Side-chain substitutions in a nanobody directed at crystal protein ET79

The starting design is a 123-residue nanobody (VHH) that sits with its CDR2 and CDR3 loops against the C-terminal strands and adjoining loops of crystal protein ET79, from Bacteroidota.

Target sequence: MARSVKMTVNNNTGKVLKLRPQEPVHGKFTSGPPATIEASGSWTCTTRTGGSYGPEGTVTYETDGGNTTVEFYYNHPVGSGASSYRVSANPSDSMGYEIKGSFKGHDQNITFELYPIS

Starting nanobody: QVQLVESGGGLVQAGGSLRLSCAASGRTSSILLMGWFRQAPGKERESVAAIFVKRGRAHYADSVKGRFTISRDNSKNTVYLQMNSLKPEDTAVYYCAAGKGLSLFSPERYDYWGQGTQVTVSS

This is the structural model for those sequences.
């Protein structure tokens, strides 16, 4: 069965995020990650036609001249497996975050919110 | 291994103020985030405010912005919630929480919880 995940980043840090180019581990982008995120940006990953794997991957952005990264992990498997989503910054204490969504159904909408720590 | 003890709850008239305190003890060096949550009868626990313990940046739920202030006393491992202009809708059990991660508003991502303190705002 087809699966899709639309992922939106709401960036409240006051910093511009710049994309590090990446391909999904599984699935395909039907709407690719934007090259930059100022206030908000989104992407969508879906099951490939005939594929056995749901959308999975990591989208990574950088800021602070490349000294700070934030990584958005998503995994929305086919079948009965639970979806999982993570936000990981490096350095690990660089920003706060929140992950929102119903986390249910074949077509999910997930919002990652980023917040300044200082 | 981390204990949180709330105090300062009580009964107050609408328009009044209360100050909640949360004292943290035990192995607090791993705590990155402290926050206040509240739960009214028949409702889910919701985030009120959160503060990053090292840098002190605070974040608030929309329903309390401008009325509530979260702060931290660096010397005492204590977090405060100053609640001004209280409304009957603020009536709830208020919980202090502490987290080793940086997720601000989801109760399931906080690692340690206090027992709660009742705040009742009468009209």

Numbering is sequential along each chain. In CDR2, Phe52, Arg55, Arg57 and His59 gather around the target's tail, Tyr115 to Ser118. In CDR3, Leu102 to Ser106 run alongside target Tyr97 and Glu98, making backbone and side-chain hydrogen bonds. All structures here are predicted, and every effect comes from comparing modelled interfaces, not from measurement. Each candidate carries substitutions in the nanobody and is judged against its parent, the best design up to that point.

The first candidate, p.Ser103Glu/p.Leu104Ala/p.Phe105Leu, is computed to be strongly unfavorable. No reliable pose emerges. In the parent, Ser103 hydrogen-bonds to target Glu98, while Leu104 and Phe105 rest against target Tyr115. Placing one carboxylate beside another while shrinking both hydrophobic side chains plausibly undermines this part of CDR3.

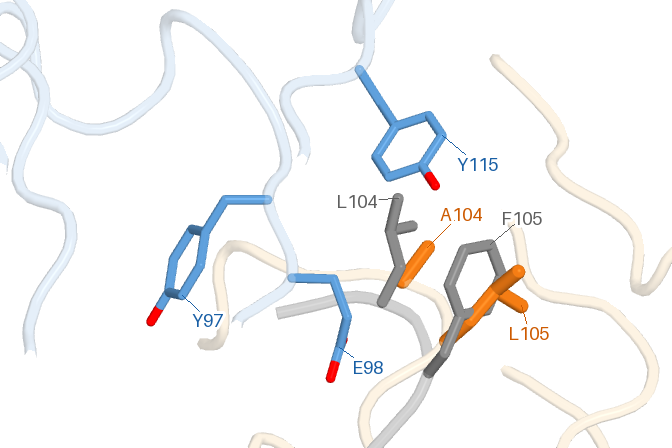
p.Leu104Ala and p.Phe105Leu laid onto the parent's pose near target Tyr97, Glu98 and Tyr115, with old side chains gray, new ones orange and target residues blue. The close-ups each come from a single predicted structure, whose polar contacts are dashed; the text counts only contacts that most of the models share.

The pair p.Leu32Lys/p.Arg55Gly is computed to be favorable and becomes the parent. Lys32, in CDR1, grazes target Ser92, whereas leucine had no stable contact. Gly55 gives up most of the arginine's packing on target Ile117 and Ser118, but nanobody Lys54 now lies against target Asp93, and Arg57 gains a backbone hydrogen bond with target Ile117. These indirect gains may explain the result, though neither substitution can be credited alone.

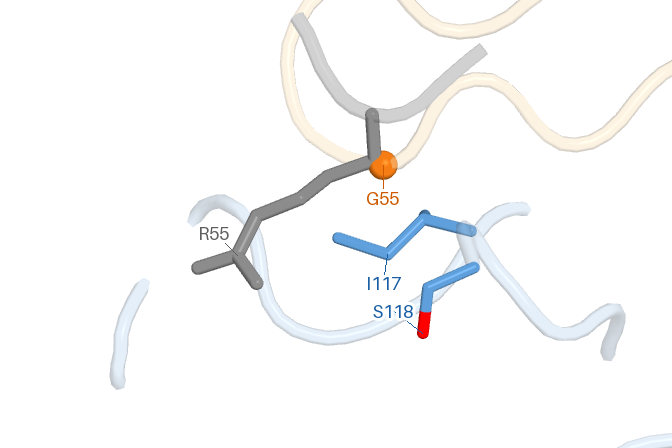
p.Arg55Gly beside target Ile117 and Ser118.

For p.Gly55Asp/p.Arg57Tyr/p.Arg109Tyr, the computed effect is strongly unfavorable. The complex cannot be placed with confidence. Arg57 had lain along target Pro116 to Ser118 and hydrogen-bonded there, whereas Gly55 and Arg109 made only glancing contacts. Removing a cation and adding an anion near the target's terminal carboxylate is a possible cause.

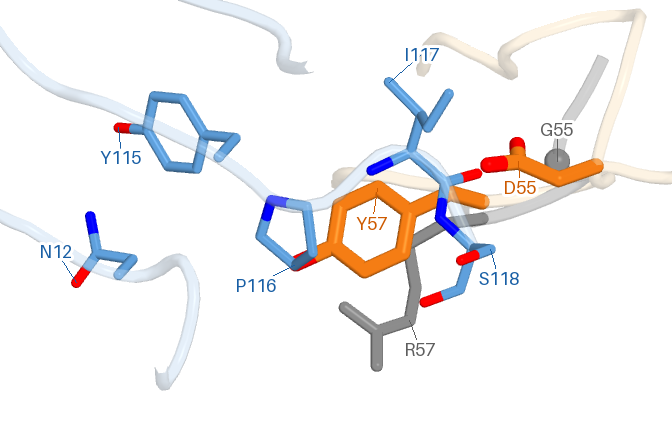
p.Arg57Tyr and p.Gly55Asp laid onto the parent's pose near target Pro116, Ile117 and Ser118.

Likewise, p.Arg57Leu/p.Leu102Val/p.Phe105Lys is computed to be strongly unfavorable. It too lacks a dependable pose. Leucine cannot reproduce arginine's side-chain hydrogen bonding, valine has less reach than the Leu102 that met target Asp93 and Tyr97, and lysine removes the ring from target Tyr115. Any of these could contribute.

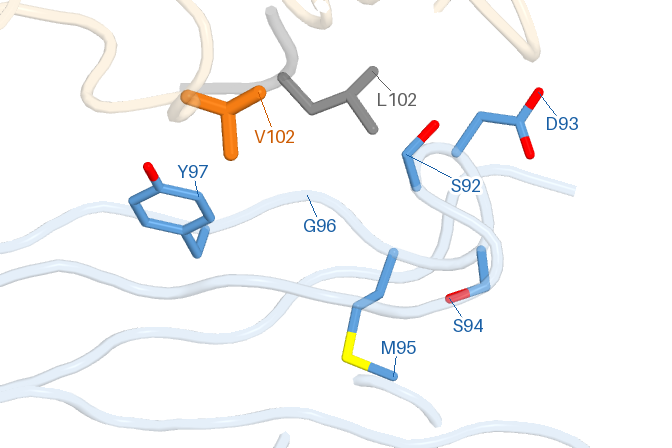
p.Leu102Val beside target Asp93, Met95 and Tyr97.

The substitutions p.Arg57Val/p.Arg109Phe are computed to be highly unfavorable. Val57 keeps the backbone bond to target Ile117 and some packing, but loses the contact with Pro116 and the hydrogen bond to Ser118. Phe109 loses the arginine's light touch on target Tyr97 and Ile99. Position 57 has more to lose, suggesting that its long, polar side chain matters.

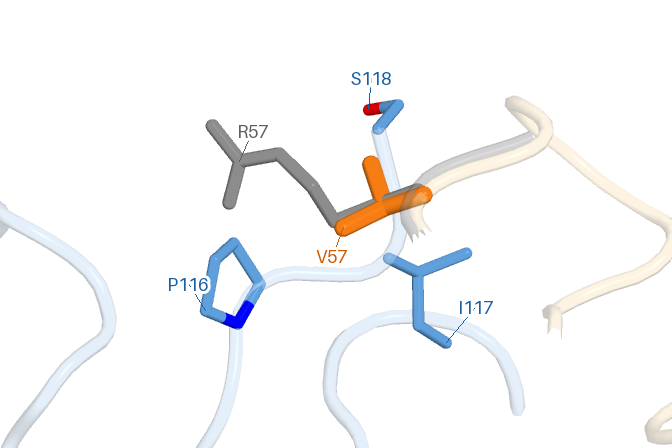
p.Arg57Val against target Pro116, Ile117 and Ser118.

With p.Gly55Leu/p.Ser103Gly, the computed outcome is strongly unfavorable. Leu55 restores packing on target Ile117 and Ser118, but Gly103 has no hydroxyl for target Glu98 and scarcely reaches Tyr97. The backbone bond from Leu104 to that glutamate also goes, as does the packing of Lys54 on target Asp93. The added hydrophobic contact apparently cannot offset these losses.

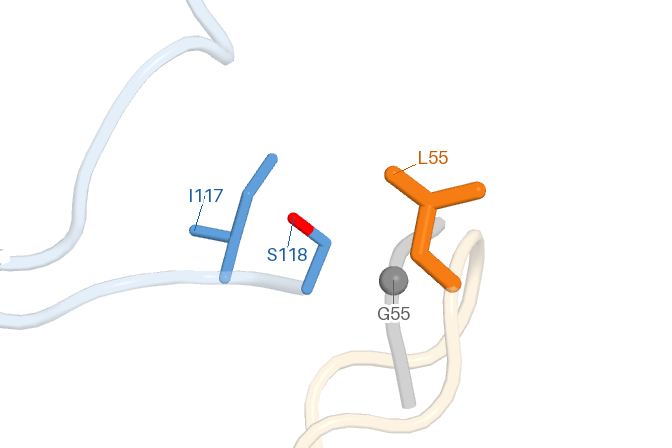
p.Gly55Leu against target Ile117 and Ser118.

Combining the same leucine with a neighboring change, p.Lys54Tyr/p.Gly55Leu, is also computed to be strongly unfavorable. Leu55 again meets the target's tail, but Tyr54 makes no lasting contact where lysine formed a salt bridge with target Asp93. Nanobody Lys32 takes up a bridge to that aspartate without rescuing the design. The placement of the charge may matter, although a cost from Leu55 cannot be excluded.

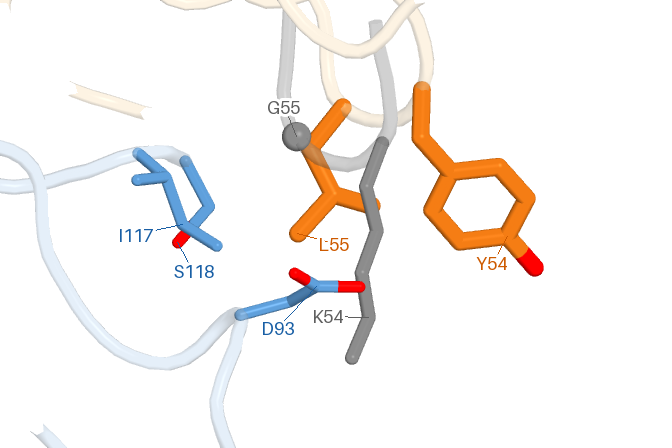
p.Gly55Leu and p.Lys54Tyr with target Asp93, Ile117 and Ser118.

The candidate p.Ser103Leu/p.Ser106Asn is computed to be unfavorable. Leu103 spreads across target Tyr97, Glu98 and Ile99, but both serine hydrogen bonds to Glu98 vanish, and Asn106 finds no steady partner. In CDR2, Arg57 replaces His59 in bonding to target Pro116, and Lys54 packs less against target Asp93. Small hydroxyl groups seem to suit the glutamate better than extra bulk does.

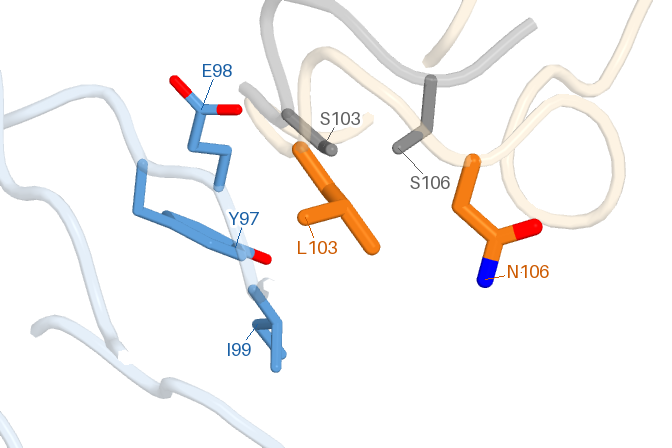
p.Ser103Leu and p.Ser106Asn near target Tyr97, Glu98 and Ile99.

The set p.Gly55Arg/p.Lys100Asp/p.Leu102Met is computed to be favorable and is carried forward. The original Arg55 returns to pack on target Ile117 and Ser118. Met102 preserves the leucine's contacts, including its backbone bond with target Tyr97, and also reaches Met95, as a longer, flexible side chain might. Position 100 has no steady target contact before or after, and Lys54 loses packing on target Asp93. The individual contributions remain unresolved.

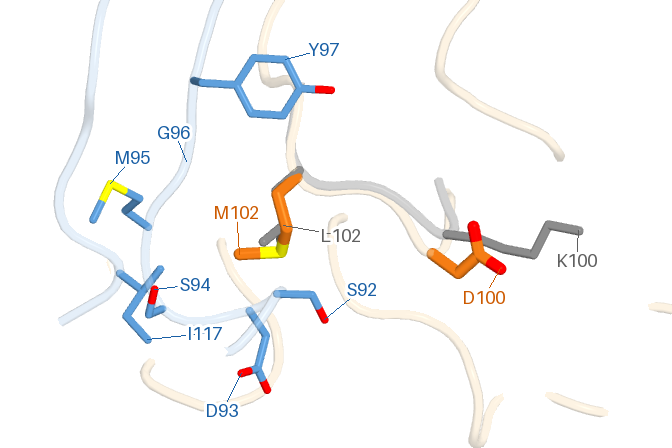
p.Leu102Met and p.Lys100Asp, with target Asp93, Met95 and Tyr97 among the residues drawn.

Elsewhere in CDR3, p.Gly99Asn/p.Asp111Gln is computed to be favorable, giving a new parent. Neither position engages the target in either design. Nevertheless, Leu104 gains packing on target Gly96 and Tyr97, and the Ser106 backbone bonds to target Glu98. The substitutions may help shape the loop, but their own contacts offer no explanation.

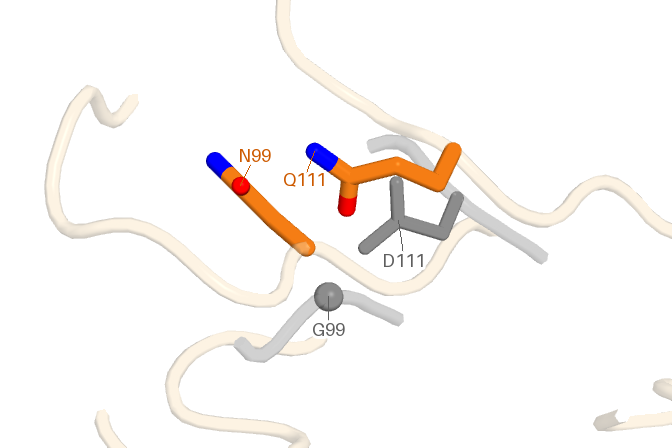
p.Gly99Asn and p.Asp111Gln, with no target residue close enough to be drawn.

On this background, p.Lys32Tyr/p.Phe105His is computed to be unfavorable. Tyr32 packs on target Asp93, which lysine only brushed, and the salt bridge from Lys54 to that aspartate disappears. His105 retains the interactions with target Glu98 but loses Tyr115, perhaps because the smaller, more polar ring is a poorer partner for tyrosine.

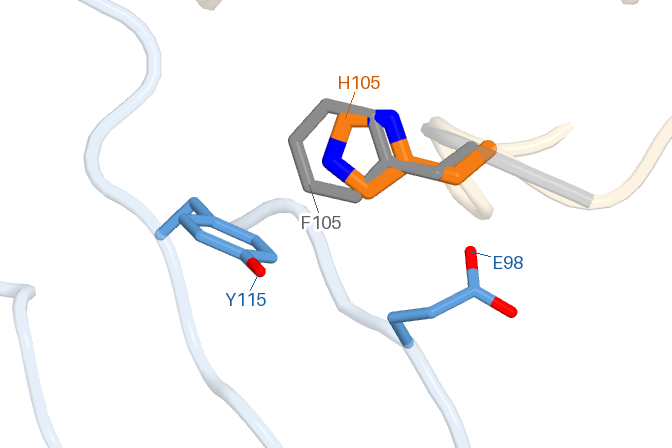
p.Phe105His beside target Glu98 and Tyr115.

The computed effect of p.Phe52Met/p.Ser103Asn is unfavorable as well. Met52 keeps target Ile117 but exchanges Gly96 for Pro116. Asn103 still lies on target Tyr97 yet, despite being polar, does not bond to Glu98. Although Met102 gains contact with target Met95, Arg55 and Leu104 lose some packing, and Arg57 loses its backbone bond with target Ile117. Both original side chains may fit in ways that broadly similar chemistry cannot reproduce.

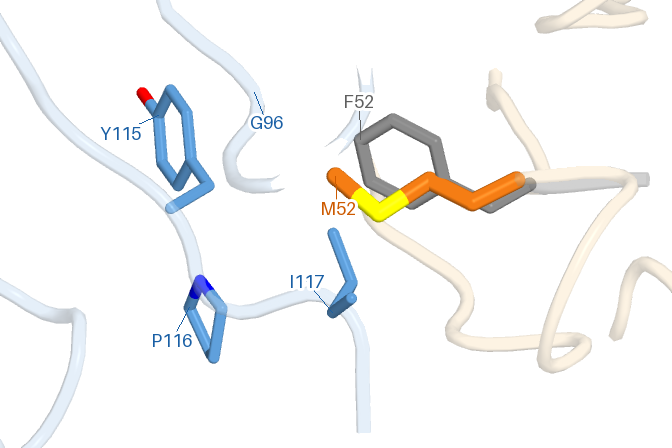
p.Phe52Met among target Gly96, Tyr115, Pro116 and Ile117.

For p.Met102Asn/p.Phe105Arg, the result is computed to be strongly unfavorable. No trustworthy pose is obtained. Polar groups replace the methionine that lay on target Asp93 and Tyr97 and the phenylalanine that lay on Glu98 and Tyr115. Arginine could in principle pair with the glutamate, but the loss of hydrophobic packing probably weighs more.

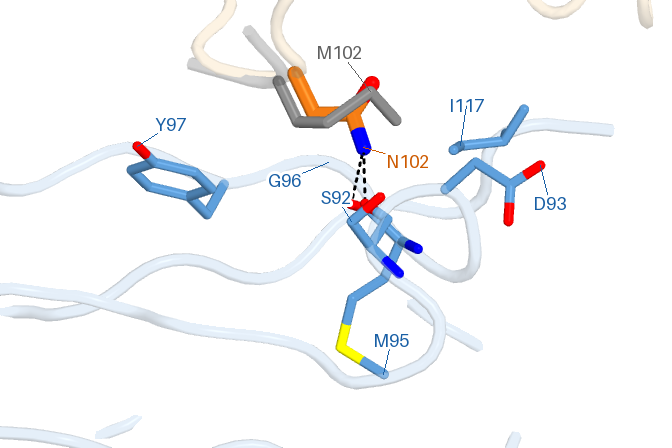
p.Met102Asn near target Asp93, Met95 and Tyr97.

The combination p.Phe52Tyr/p.Ser103Pro/p.Leu104Gly is computed to be strongly unfavorable. The nanobody shifts on the target. Tyr52 leaves target Gly96 and bonds to the Pro116 backbone, Pro103 moves to target Ile117, and Gly104 loses the leucine's backbone bonds and nearly all its packing. Arg109 gains a salt bridge with target Glu98, but Lys54 loses its own, and Arg55 and Arg57 loosen from target Ile117. Rigid proline beside flexible glycine likely disrupts the backbone pairing.

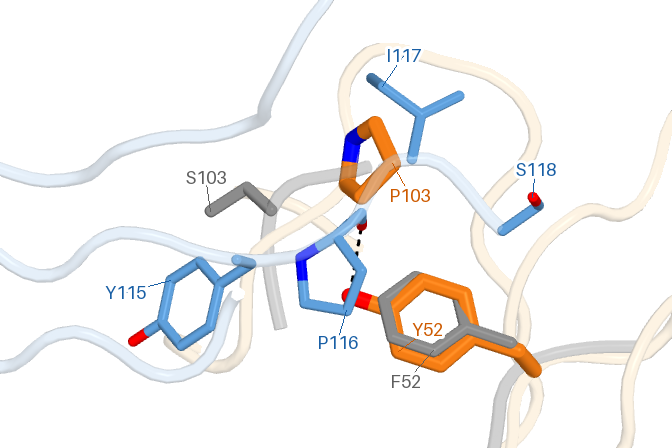
p.Phe52Tyr and p.Ser103Pro near target Tyr115 to Ser118, with the parent laid onto the new pose.

The candidate p.Arg57Ser/p.Met102Asn/p.Phe105His is computed to be highly unfavorable. Its placement is too uncertain to assign contacts. Serine lacks the arginine's reach along the target's tail, while asparagine and histidine reduce the hydrophobic surface offered to target Tyr97 and Tyr115. Both loops are probably weakened at once.

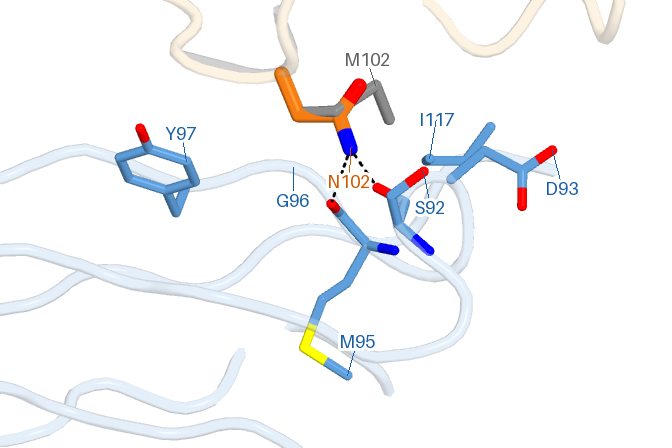
p.Met102Asn with target Asp93, Gly96 and Tyr97 nearby.

With p.Gly56Arg/p.Ser103Gly/p.Arg109Met, the computed change is strongly unfavorable. Arg56 only skims target Ile117, as glycine did, and Met109 forfeits the arginine's hydrogen bond to target Tyr97. Gly103 again loses the serine's bond to target Glu98, along with the backbone bond from Leu104. This recurrence suggests that Ser103 also helps orient its neighbor.

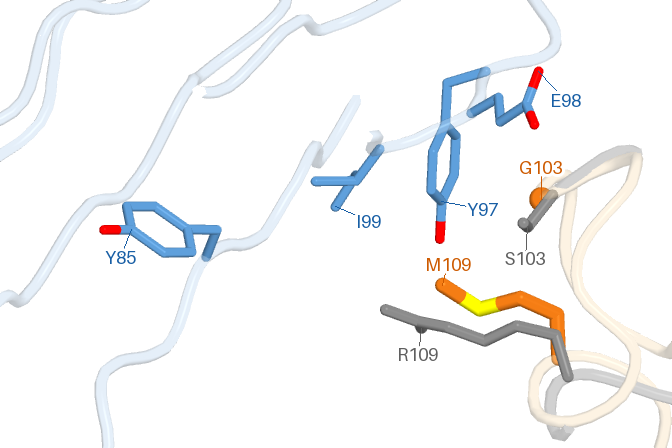
p.Ser103Gly and p.Arg109Met near target Tyr85, Tyr97, Glu98 and Ile99.

The pair p.Ser103Val/p.Phe105Lys is computed to be unfavorable. Val103 maintains packing on target Tyr97 but has no hydroxyl for Glu98. Lys105 keeps its backbone bond to that glutamate and hydrogen-bonds to target Tyr115, yet gives up the ring's packing and brings a positive charge close to target Lys100, where repulsion is likely.

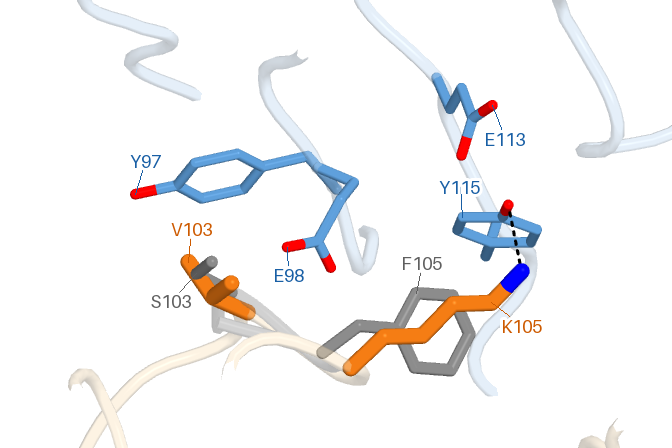
p.Phe105Lys and p.Ser103Val beside target Tyr97, Glu98 and Tyr115.

The best design overall is therefore the parent established by p.Gly99Asn/p.Asp111Gln. Relative to the start it carries p.Leu32Lys/p.Gly99Asn/p.Lys100Asp/p.Leu102Met/p.Asp111Gln. It is computed to be far more favorable and has a confidently predicted interface, although actual binding is untested.

Final nanobody: QVQLVESGGGLVQAGGSLRLSCAASGRTSSIKLMGWFRQAPGKERESVAAIFVKRGRAHYADSVKGRFTISRDNSKNTVYLQMNSLKPEDTAVYYCAANDGMSLFSPERYQYWGQGTQVTVSS

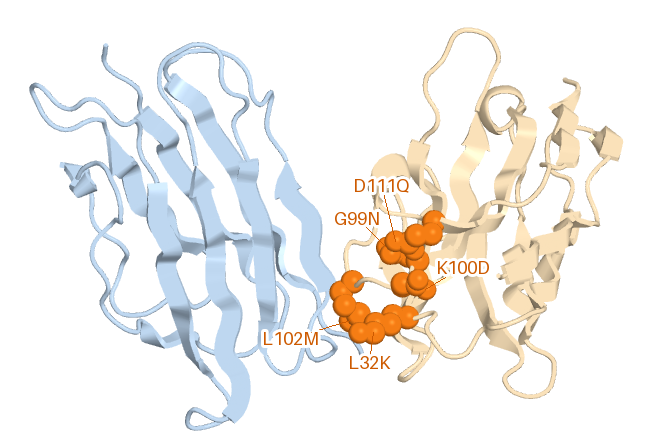
The final complex, with the target pale blue, the nanobody pale orange and side chains that differ from the start as orange spheres.

The predictions favor a CDR3 whose backbone pairs with target Tyr97 through positions 102 and 104, with hydrophobic side chains at Met102, Leu104 and Phe105 covering target Tyr97 and Tyr115. Target Glu98 appears best served by backbone donors and the small hydroxyls of Ser103 and Ser106, while Arg109 adds a hydrogen bond to target Tyr97. In CDR2, they favor Phe52 against target Gly96 and Ile117, a positive Lys54 opposite target Asp93, and long, polar Arg57 with His59 along the target's tail. Position 55 accommodates arginine or glycine, and CDR3 positions outside the interface are also worth varying.

Because substitutions were always made in groups, the cautions are inferences too. The predictions argue against replacing Ser103 or Arg57, removing the charge at 54, putting polar or charged groups at 102 or 105, and shrinking Leu104. Across these candidates, extra packing does not appear to compensate for losing the hydrogen bonds to target Glu98.